Engineer: This site sets a tryptophan and small nonpolar patches among arginines and acidic side chains, so a binder has to cover greasy surface without leaving charges stranded. The target is an XRE family DNA-binding transcriptional regulator from Paenibacillaceae, possibly just one domain of it, and the binder is an antibody Fv.

The target sequence is: MLIWMLRSLMADRGIWSGAELARLLEERAGYRLSAPSISALLTQQPRQMKADTLDALCTALDCTPGELWRHTPRGQAEGA

The starting Fv is: VH: EVQLVESGGGLVQPGGSLRLSCAASGFTLSNSVVHWVRQAPGKGLEWVASILPEDGVTYYADSVKGRFTISADTSKNTAYLQMNSLRAEDTAVYYCARMSIFDPIFYWGQGTLVTVSS VL: DIQMTQSPSSLSASVGDRVTITCRASQSISDSLAWYQQKPGKAPKLLIYSASSLLSGVPSRFSGSRSGTDFTLTISSLQPEDFATYYCQQYGSRYPTFGQGTKVEIK

Structure prediction before any mutation:
């Protein structure tokens, strides 16, 4: 099971809004996402993602892919 | 229209407790960051605590950590600040402020006065 | 913690004056800075966000700029309703912090 951790990782790093995330993606990763794409990432768990987008998010947030998509092996519930 | 209304302030003795409420309208708390910010009489603005109501993530200023608890009830569209072990230096107007998770624009309530005095 | 050093703490000015208030962040916050106006007995009112973006409905005499970690609020021609206390606020870290305020008084 994968848990989407974007908003929590943002808050831990002092990134409180999608507008700020968009700016840091551009500043730190040279990567531009549209406002609707940012909004979708903040409100929904993505079913799939381009490797470039994943790389840019991890770069902007200084995190690993596993921190962004926290994995719990199948057959186990995520710890509450 | 976005609106925040604080309530629950009052006079309390040192060591006492109060619970502040921040009732929101014109937006949903689920897509919000809520901050409590206080202002002592004649002083500047001081951040107190923050919550992401949908995510349940909370942060506290060192001056209040362990004494104050921020919470939210998204079904009532209301955030709360439980203040325990109150001290004279906690005397202030307490503002509830909201930022959407999309844009860095703060909307402020009118404030509620907390006075901690013997 | 990111500290915001705001100057001056107070100033006296006349209607029509150009007023400049500065804030310095203790470390980089990019453009994550807001400016607020507060009148006695009222909540802070947002003027500028993202360092230089003027909130809709705020008069164009207000402007903001950034140079590195130095931020400036400028009132190009002070009006009677502008006598107030002004605060900067950063939101580029784990939680917001504020400058100590600048009281703008009538001369």
């Amino acid at each position: 099971m994968l848990i989407w951790m974007l908003r929590s990782l943002m808050a831990d790093r002092g990134i409180w809004s999608g507008a700020e995330l968009a700016r840091l993606l551009e500043e730190r990763a040279g990567y531009r996402l549209s406002a609707p794409s940012i909004s979708a990432l903040l409100t929904q768990q993505p079913r799939q993602m381009k490797a470039d987008t994943l790389d840019a998010l991890c770069t902007a947030l200084d995190c690993t892919p596993g921190e962004l998509w926290r994995h719990t092996p199948r057959g186990q519930a995520e710890g509450a | 229209e976005v609106q925040l209304v604080e309530s629950g302030g009052g006079l309390v003795q040192p060591g006492g407790s109060l619970r502040l409420s921040c009732a929101a309208s014109g937006f949903t708390l689920s897509n919000s960051v809520v901050h409590w910010v206080r202002q002592a009489p004649g002083k500047g603005l001081e951040w107190v605590a923050s919550i992401l109501p949908e995510d349940g993530v909370t942060y506290y200023a060192d001056s209040v950590k362990g004494r104050f608890t921020i919470s939210a009830d998204t079904s009532k569209n209301t955030a709360y600040l439980q203040m325990n072990s109150l001290r004279a230096e906690d005397t202030a107007v307490y503002y509830c402020a909201r930022m959407s998770i999309f844009d860095p624009i703060f909307y402020w309530g009118q404030g509620t006065l907390v006075t901690v005095s013997s | 913690d990111i500290q915001m050093t705001q100057s001056p703490s107070s100033l006296s000015a006349s209607v029509g004056d150009r007023v400049t208030i500065t804030c310095r962040a203790s470390q980089s916050i990019s453009d994550s800075l807001a400016w607020y106006q507060q009148k006695p007995g009222k909540a802070p009112k947002l003027l500028i966000y993202s360092a230089s973006s003027l909130l809709s409905g705020v008069p164009s005499r207000f402007s903001g700029s950034r140079s590195g970690t130095d931020f400036t609020l400028t009132i190009s021609s002070l009006q009677p309703e502008d006598f107030a206390t002004y605060y900067c606020q950063q939101y580029g870290s784990r939680y917001p912090t504020f400058g100590q305020g600048t009281k703008v008084e009538i001369k």

Analyst: Every structure and outcome here is predicted by a model, with no binding measurements behind it. Numbering runs sequentially along each chain, not by an antibody scheme. On the target, Trp16 lies in a loop between helices bearing Arg7, Ala11 and Asp12 on one side and Glu20, Arg23 and Glu27 on the other. Ser39, Leu42 and Thr43 form a further helical patch.

Engineer: Each mutant is compared with the template, the best design so far, which at first is the starting Fv. What does VL R94T do in CDR-L3?

Analyst: It is superior by the score and becomes the template. VL Arg94 only grazes target Ala11, Asp12, Gly14 and Trp16, whereas threonine hydrogen-bonds to the backbone of Ala11 and Asp12. A short hydroxyl side chain seems to suit this helix end better than a long, flexible cation, even though VH Ser30 loses a backbone hydrogen bond to target Arg7.

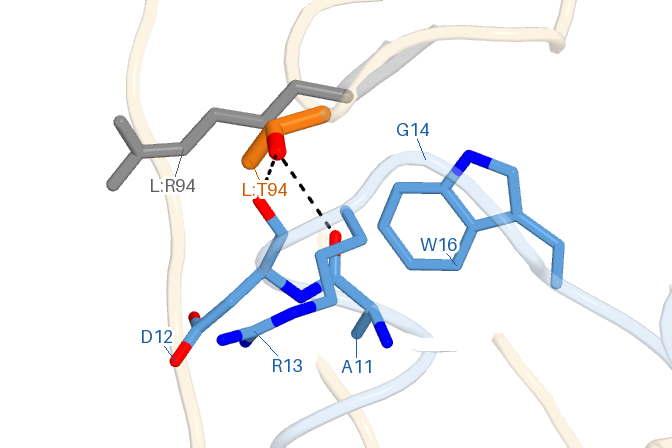
VL R94T beside target Ala11, Asp12, Gly14 and Trp16, with the old side chain gray, the new one orange and target residues blue. These views use one predicted model apiece and draw its polar contacts as dashes; the description keeps to bonds found in a majority of the models.

Engineer: And VH E54G, in CDR-H2?

Analyst: By the score, that mutant is inferior. Glutamate and glycine both merely brush target Arg7, so local contacts don't explain it. VH gains some contacts elsewhere, while VL Ser30 loses its hydrogen bond to target Glu27. Removing a negative charge near the arginine, or loosening the loop, may be the cost.

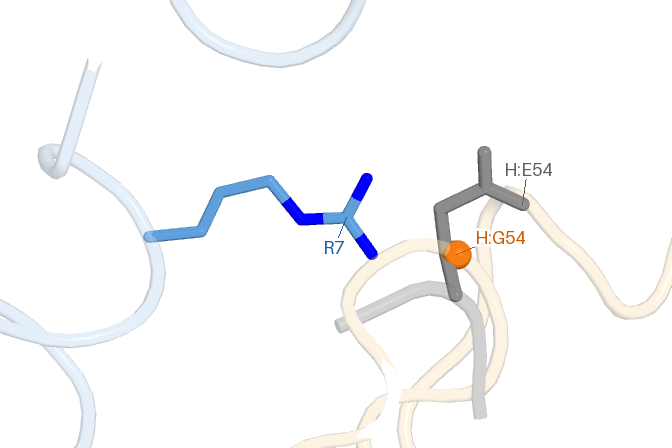
VH E54G with target Arg7.

Engineer: How does VL Y91T fare in CDR-L3?

Analyst: It is inferior to the template by the score. The tyrosine ring rests against target Glu20, and threonine trades that for a hydrogen bond to the same residue. VL Ser93 also loses its backbone bond to target Trp16, and VL Thr94 its bond to Ala11. The ring probably braces the loop, and added VH packing on Trp16 doesn't compensate.

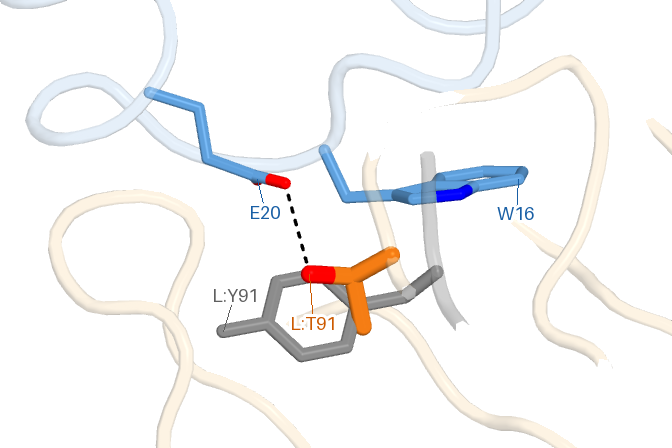
VL Y91T with target Trp16 and Glu20.

Engineer: What about VL S30G, in CDR-L1?

Analyst: The score is essentially unchanged, so the template stays. The serine hydrogen-bonds to target Arg23 and Glu27, while glycine keeps no consistent contact. VL Ser32 picks up a bond to target Glu20, which may offset the loss. Alternatively, these polar contacts are worth little because water can replace them.

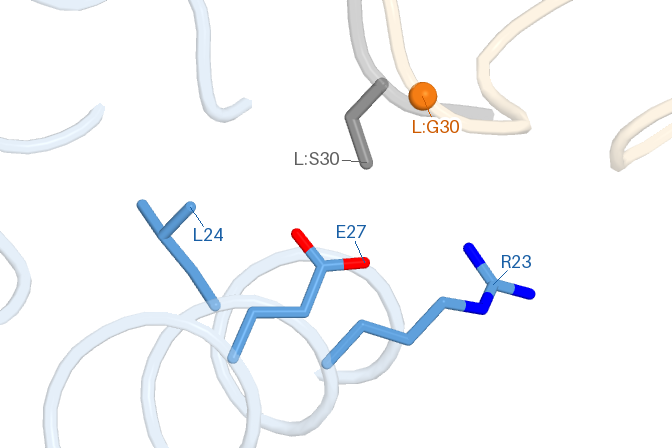
VL S30G with target Arg23, Leu24 and Glu27.

Engineer: Does VH D103T, in CDR-H3, change anything?

Analyst: It is level with the template by the score and isn't kept. Aspartate and threonine both sit at the fringe of target Ser17 and Ala19, which suggests that the negative charge does little there.

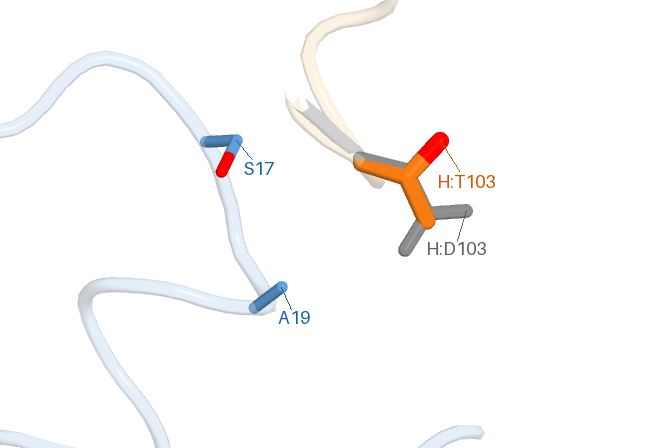
VH D103T with target Ser17 and Ala19.

Engineer: What happens with VL S32Y and VL S93W together, in CDR-L1 and CDR-L3?

Analyst: The pair is far inferior by the score. In the template, VL Ser32 hydrogen-bonds to target Arg23, and VL Ser93 makes a backbone hydrogen bond to target Trp16. With both aromatic rings present, the model can't place the Fv reliably. Crowding is a plausible cause, but neither replacement can be blamed individually.

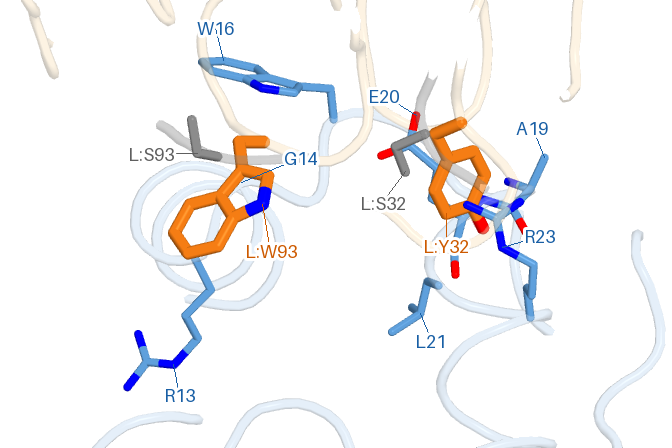
VL S32Y and S93W, overlaid on the template's pose, with target Trp16, Glu20, Arg23 and nearby residues.

Engineer: And VH F102E, in CDR-H3?

Analyst: This one ranks as inferior by the score. Glutamate preserves the backbone-to-backbone hydrogen bonds with target Gly18 and Ala19, but gives up the phenyl ring's packing against Ser39, Leu42 and Thr43. Those bonds need no particular side chain, whereas the patch around the leucine apparently prefers a nonpolar cover to a carboxylate, which is costly to take out of water.

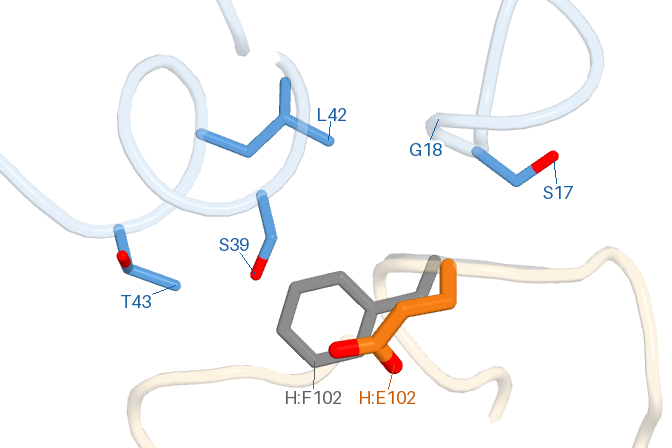
VH F102E with target Gly18, Ser39, Leu42 and Thr43.

Engineer: What does VH I101Y do next door?

Analyst: It is far inferior by the score. The isoleucine nestles against target Arg7 and Leu42 while its backbone pairs with that of Gly18. With tyrosine, no dependable binding arrangement emerges, so there are no new contacts to read. I infer that this spot suits a compact, nonpolar side chain.

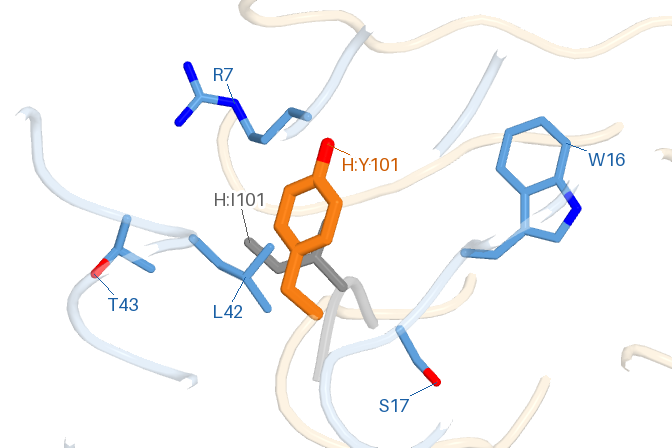
VH I101Y with target Arg7, Trp16, Leu42 and Thr43.

Engineer: How about VL G92L, in CDR-L3?

Analyst: By the score it is far inferior. The glycine only skims target Arg13 and Gly14, yet leucine leaves the model unsure where the Fv sits. There may be no room for a side chain, or the loop may need backbone angles that glycine adopts most easily. Light contact doesn't mean a position is free to vary.

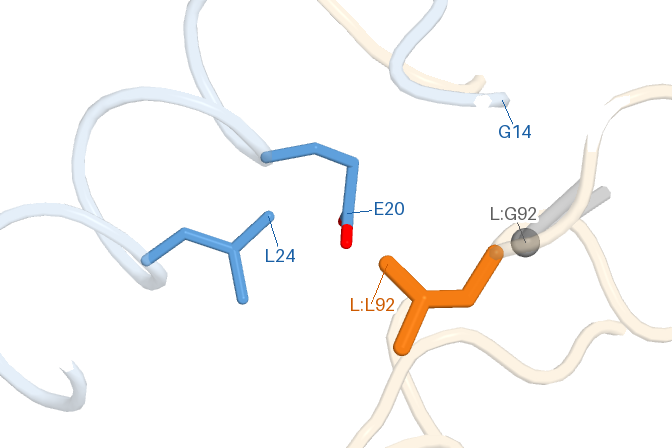
VL G92L with target Gly14, Glu20 and Leu24.

Engineer: What comes of VL D31A in CDR-L1 combined with VL P96I in CDR-L3?

Analyst: That mutant is far superior by the score, and both replacements enter the template. Alanine lies against target Arg23, as the aspartate does. The proline has no stable target contact, while isoleucine just reaches Trp16. Elsewhere, VH His35 and Ser50 now press on that tryptophan, and VH Ser30 regains its backbone bond to target Arg7.

Engineer: Which replacement is responsible?

Analyst: They can't be separated. Isoleucine may help enclose the indole, and alanine removes a negative charge from the vicinity of target Glu20 and Glu27. Similar VH packing on Trp16 appears in inferior mutants too, so it isn't a sufficient explanation.

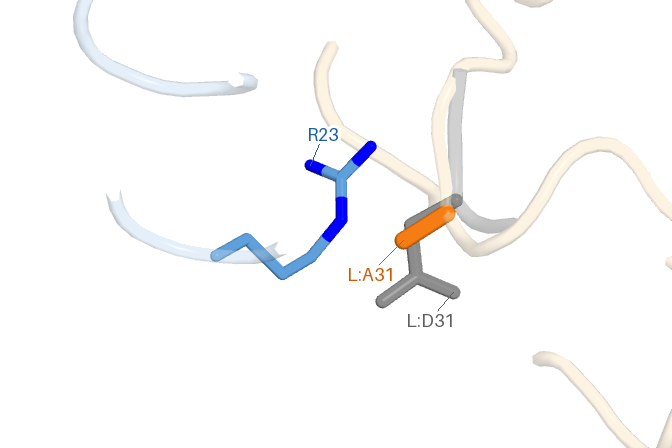
VL D31A with target Arg23.

Engineer: On that template, what does VH D103E do?

Analyst: It ties by the score and isn't adopted. The longer acid still makes only glancing contact with target Ser17 and Ala19. Together with the threonine result, that suggests a tolerant position at the rim.

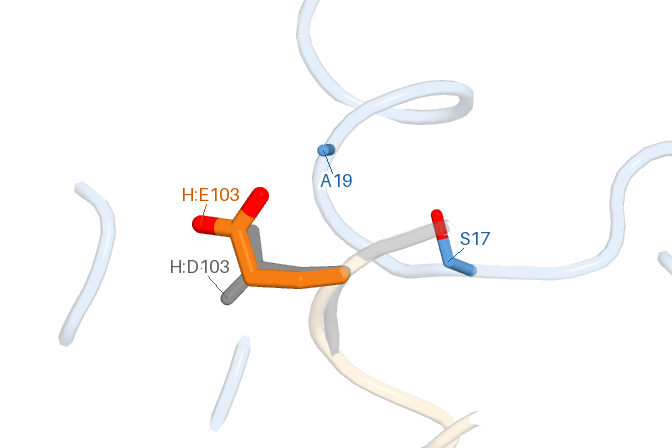
VH D103E with target Ser17 and Ala19.

Engineer: And VH D103E together with VH D55P, in CDR-H2?

Analyst: The combination is inferior by the score. Proline still lies against target Arg7 but can't form the aspartate's salt bridge, while VH Glu103 stays marginal. VH His35 and Ser50 also come away from target Trp16. Since D103E alone is neutral, D55P is the likelier cause.

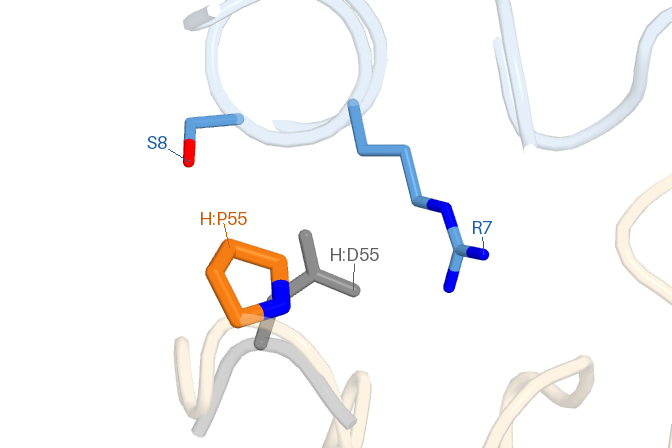
VH D55P with target Arg7 and Ser8.

Engineer: What about VH V57S in CDR-H2 with VH I101Q in CDR-H3?

Analyst: The result is far inferior by the score. Valine and serine alike hardly reach target Ser8. Glutamine keeps the backbone bond to target Gly18, but rests on Leu42 and Thr43 instead of Arg7. VH Phe102 gains contacts, while VH Leu52 loses its packing on target Ala11 and Trp16. A polar amide may suit a spot that favors compact hydrocarbon no better than tyrosine does, though V57S could share the blame.

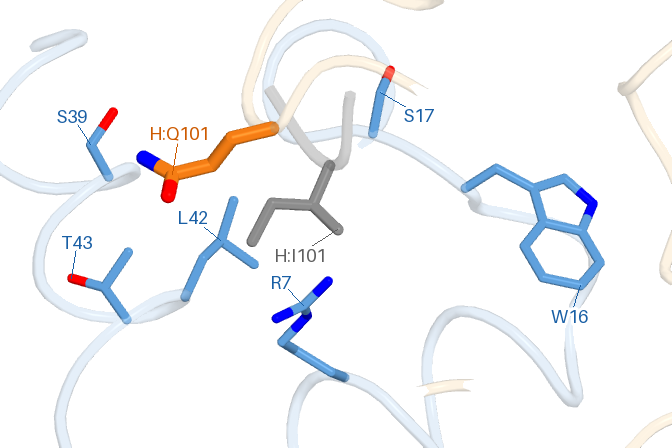
VH I101Q with target Arg7, Trp16, Leu42 and Thr43.

Engineer: How does VH L52Q do, in CDR-H2?

Analyst: It comes out far inferior by the score. Leucine fits against target Arg7, Ala11 and Trp16, whereas glutamine only brushes Arg7, Ser8 and Ala11. VH Asp55 loses its salt bridge to Arg7, and VH Glu54 forms one instead. The leucine probably supplies a nonpolar plug that a substitute ion pair can't make up for.

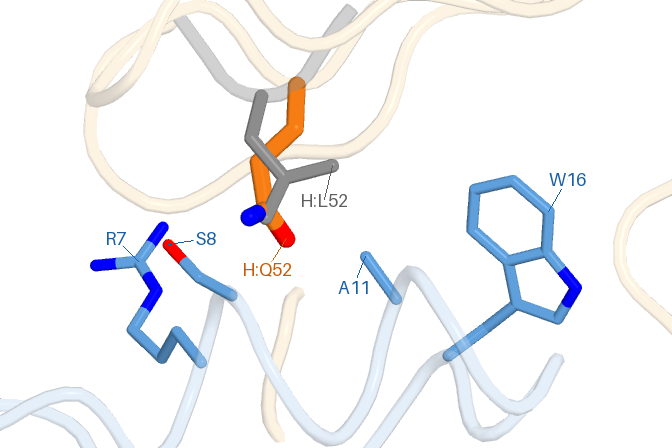
VH L52Q with target Arg7, Ser8, Ala11 and Trp16.

Engineer: And VH D55P by itself?

Analyst: Alone, it is also inferior by the score. The salt bridge and packing against target Arg7 give way to faint contact with Arg7 and Ser8. VH Glu54 gains a backbone bond to the arginine, but VH Tyr59 loses packing on target Asp12. Both proline mutants point to the value of the charge pair, although proline may also distort the loop.

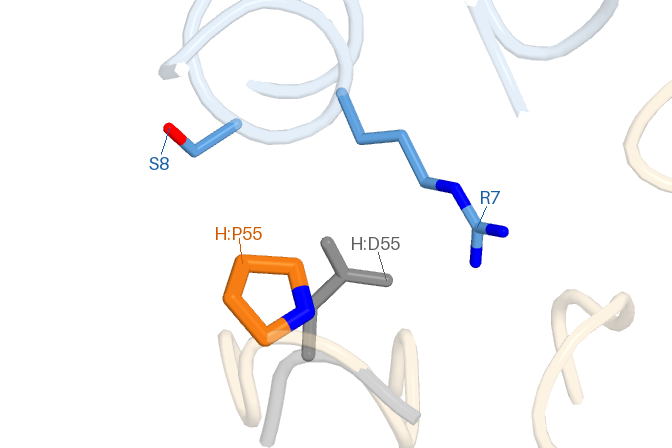
VH D55P with target Arg7 and Ser8.

Engineer: What does VH M99H do in CDR-H3?

Analyst: By the score it is superior, and it becomes the template. Methionine and histidine both lie against target Trp16, and VH Ser30 loses its backbone bond to target Arg7, so the contacts alone don't account for the gain. A flat, rigid imidazole may fit the indole better than a flexible thioether does.

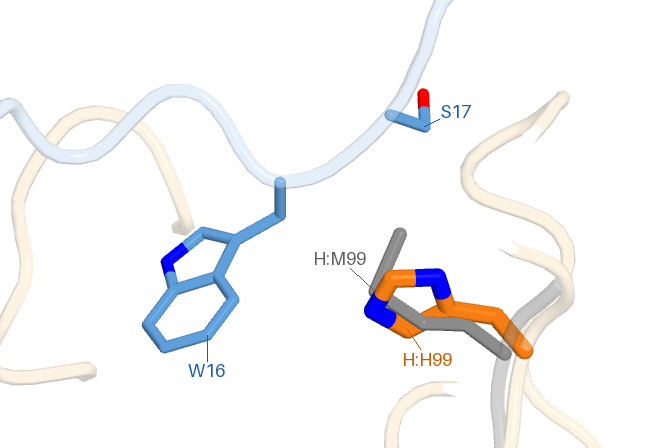
VH M99H with target Trp16 and Ser17.

Engineer: Which design is best overall?

Analyst: The one carrying VH M99H with VL D31A, R94T and P96I. It is far superior to the starting Fv by the score, and its interface is predicted with confidence.

Its sequence is: VH: EVQLVESGGGLVQPGGSLRLSCAASGFTLSNSVVHWVRQAPGKGLEWVASILPEDGVTYYADSVKGRFTISADTSKNTAYLQMNSLRAEDTAVYYCARHSIFDPIFYWGQGTLVTVSS VL: DIQMTQSPSSLSASVGDRVTITCRASQSISASLAWYQQKPGKAPKLLIYSASSLLSGVPSRFSGSRSGTDFTLTISSLQPEDFATYYCQQYGSTYITFGQGTKVEIK

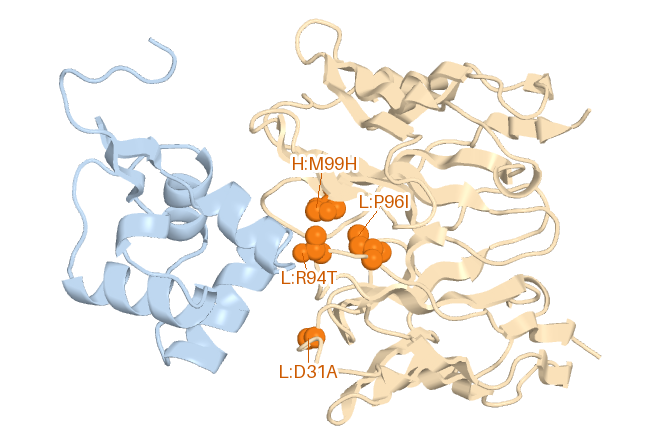
The whole final complex, with the target pale blue, the binder pale orange and side chains that differ from the start as orange spheres.

Engineer: So what does this target want from a binder?

Analyst: The predictions favor enclosing target Trp16, here with VH Val33, His35, Ser50, Leu52, Tyr59 and His99. Among those, position 52 prefers nonpolar leucine to glutamine, and position 99 prefers histidine to methionine. In CDR-H3, they favor compact, nonpolar VH Ile101 and aromatic VH Phe102 against target Leu42, with the loop's backbone bonded to Gly18 and Ala19. Near target Arg7, they favor keeping the acids VH Asp55 and Glu54.

On VL, the modelled preferences are a ring at 91 against target Glu20, glycine at 92, a short hydroxyl at 94 for the target backbone around Ala11 and Asp12, and Ala31 with Ile96 as a pair. VL 30 and VH 103 appear tolerant. The predictions argue against polar replacements at the nonpolar VH contacts, proline at VH 55, tyrosine at VH 101, leucine at VL 92, and large rings at VL 32 and 93 together.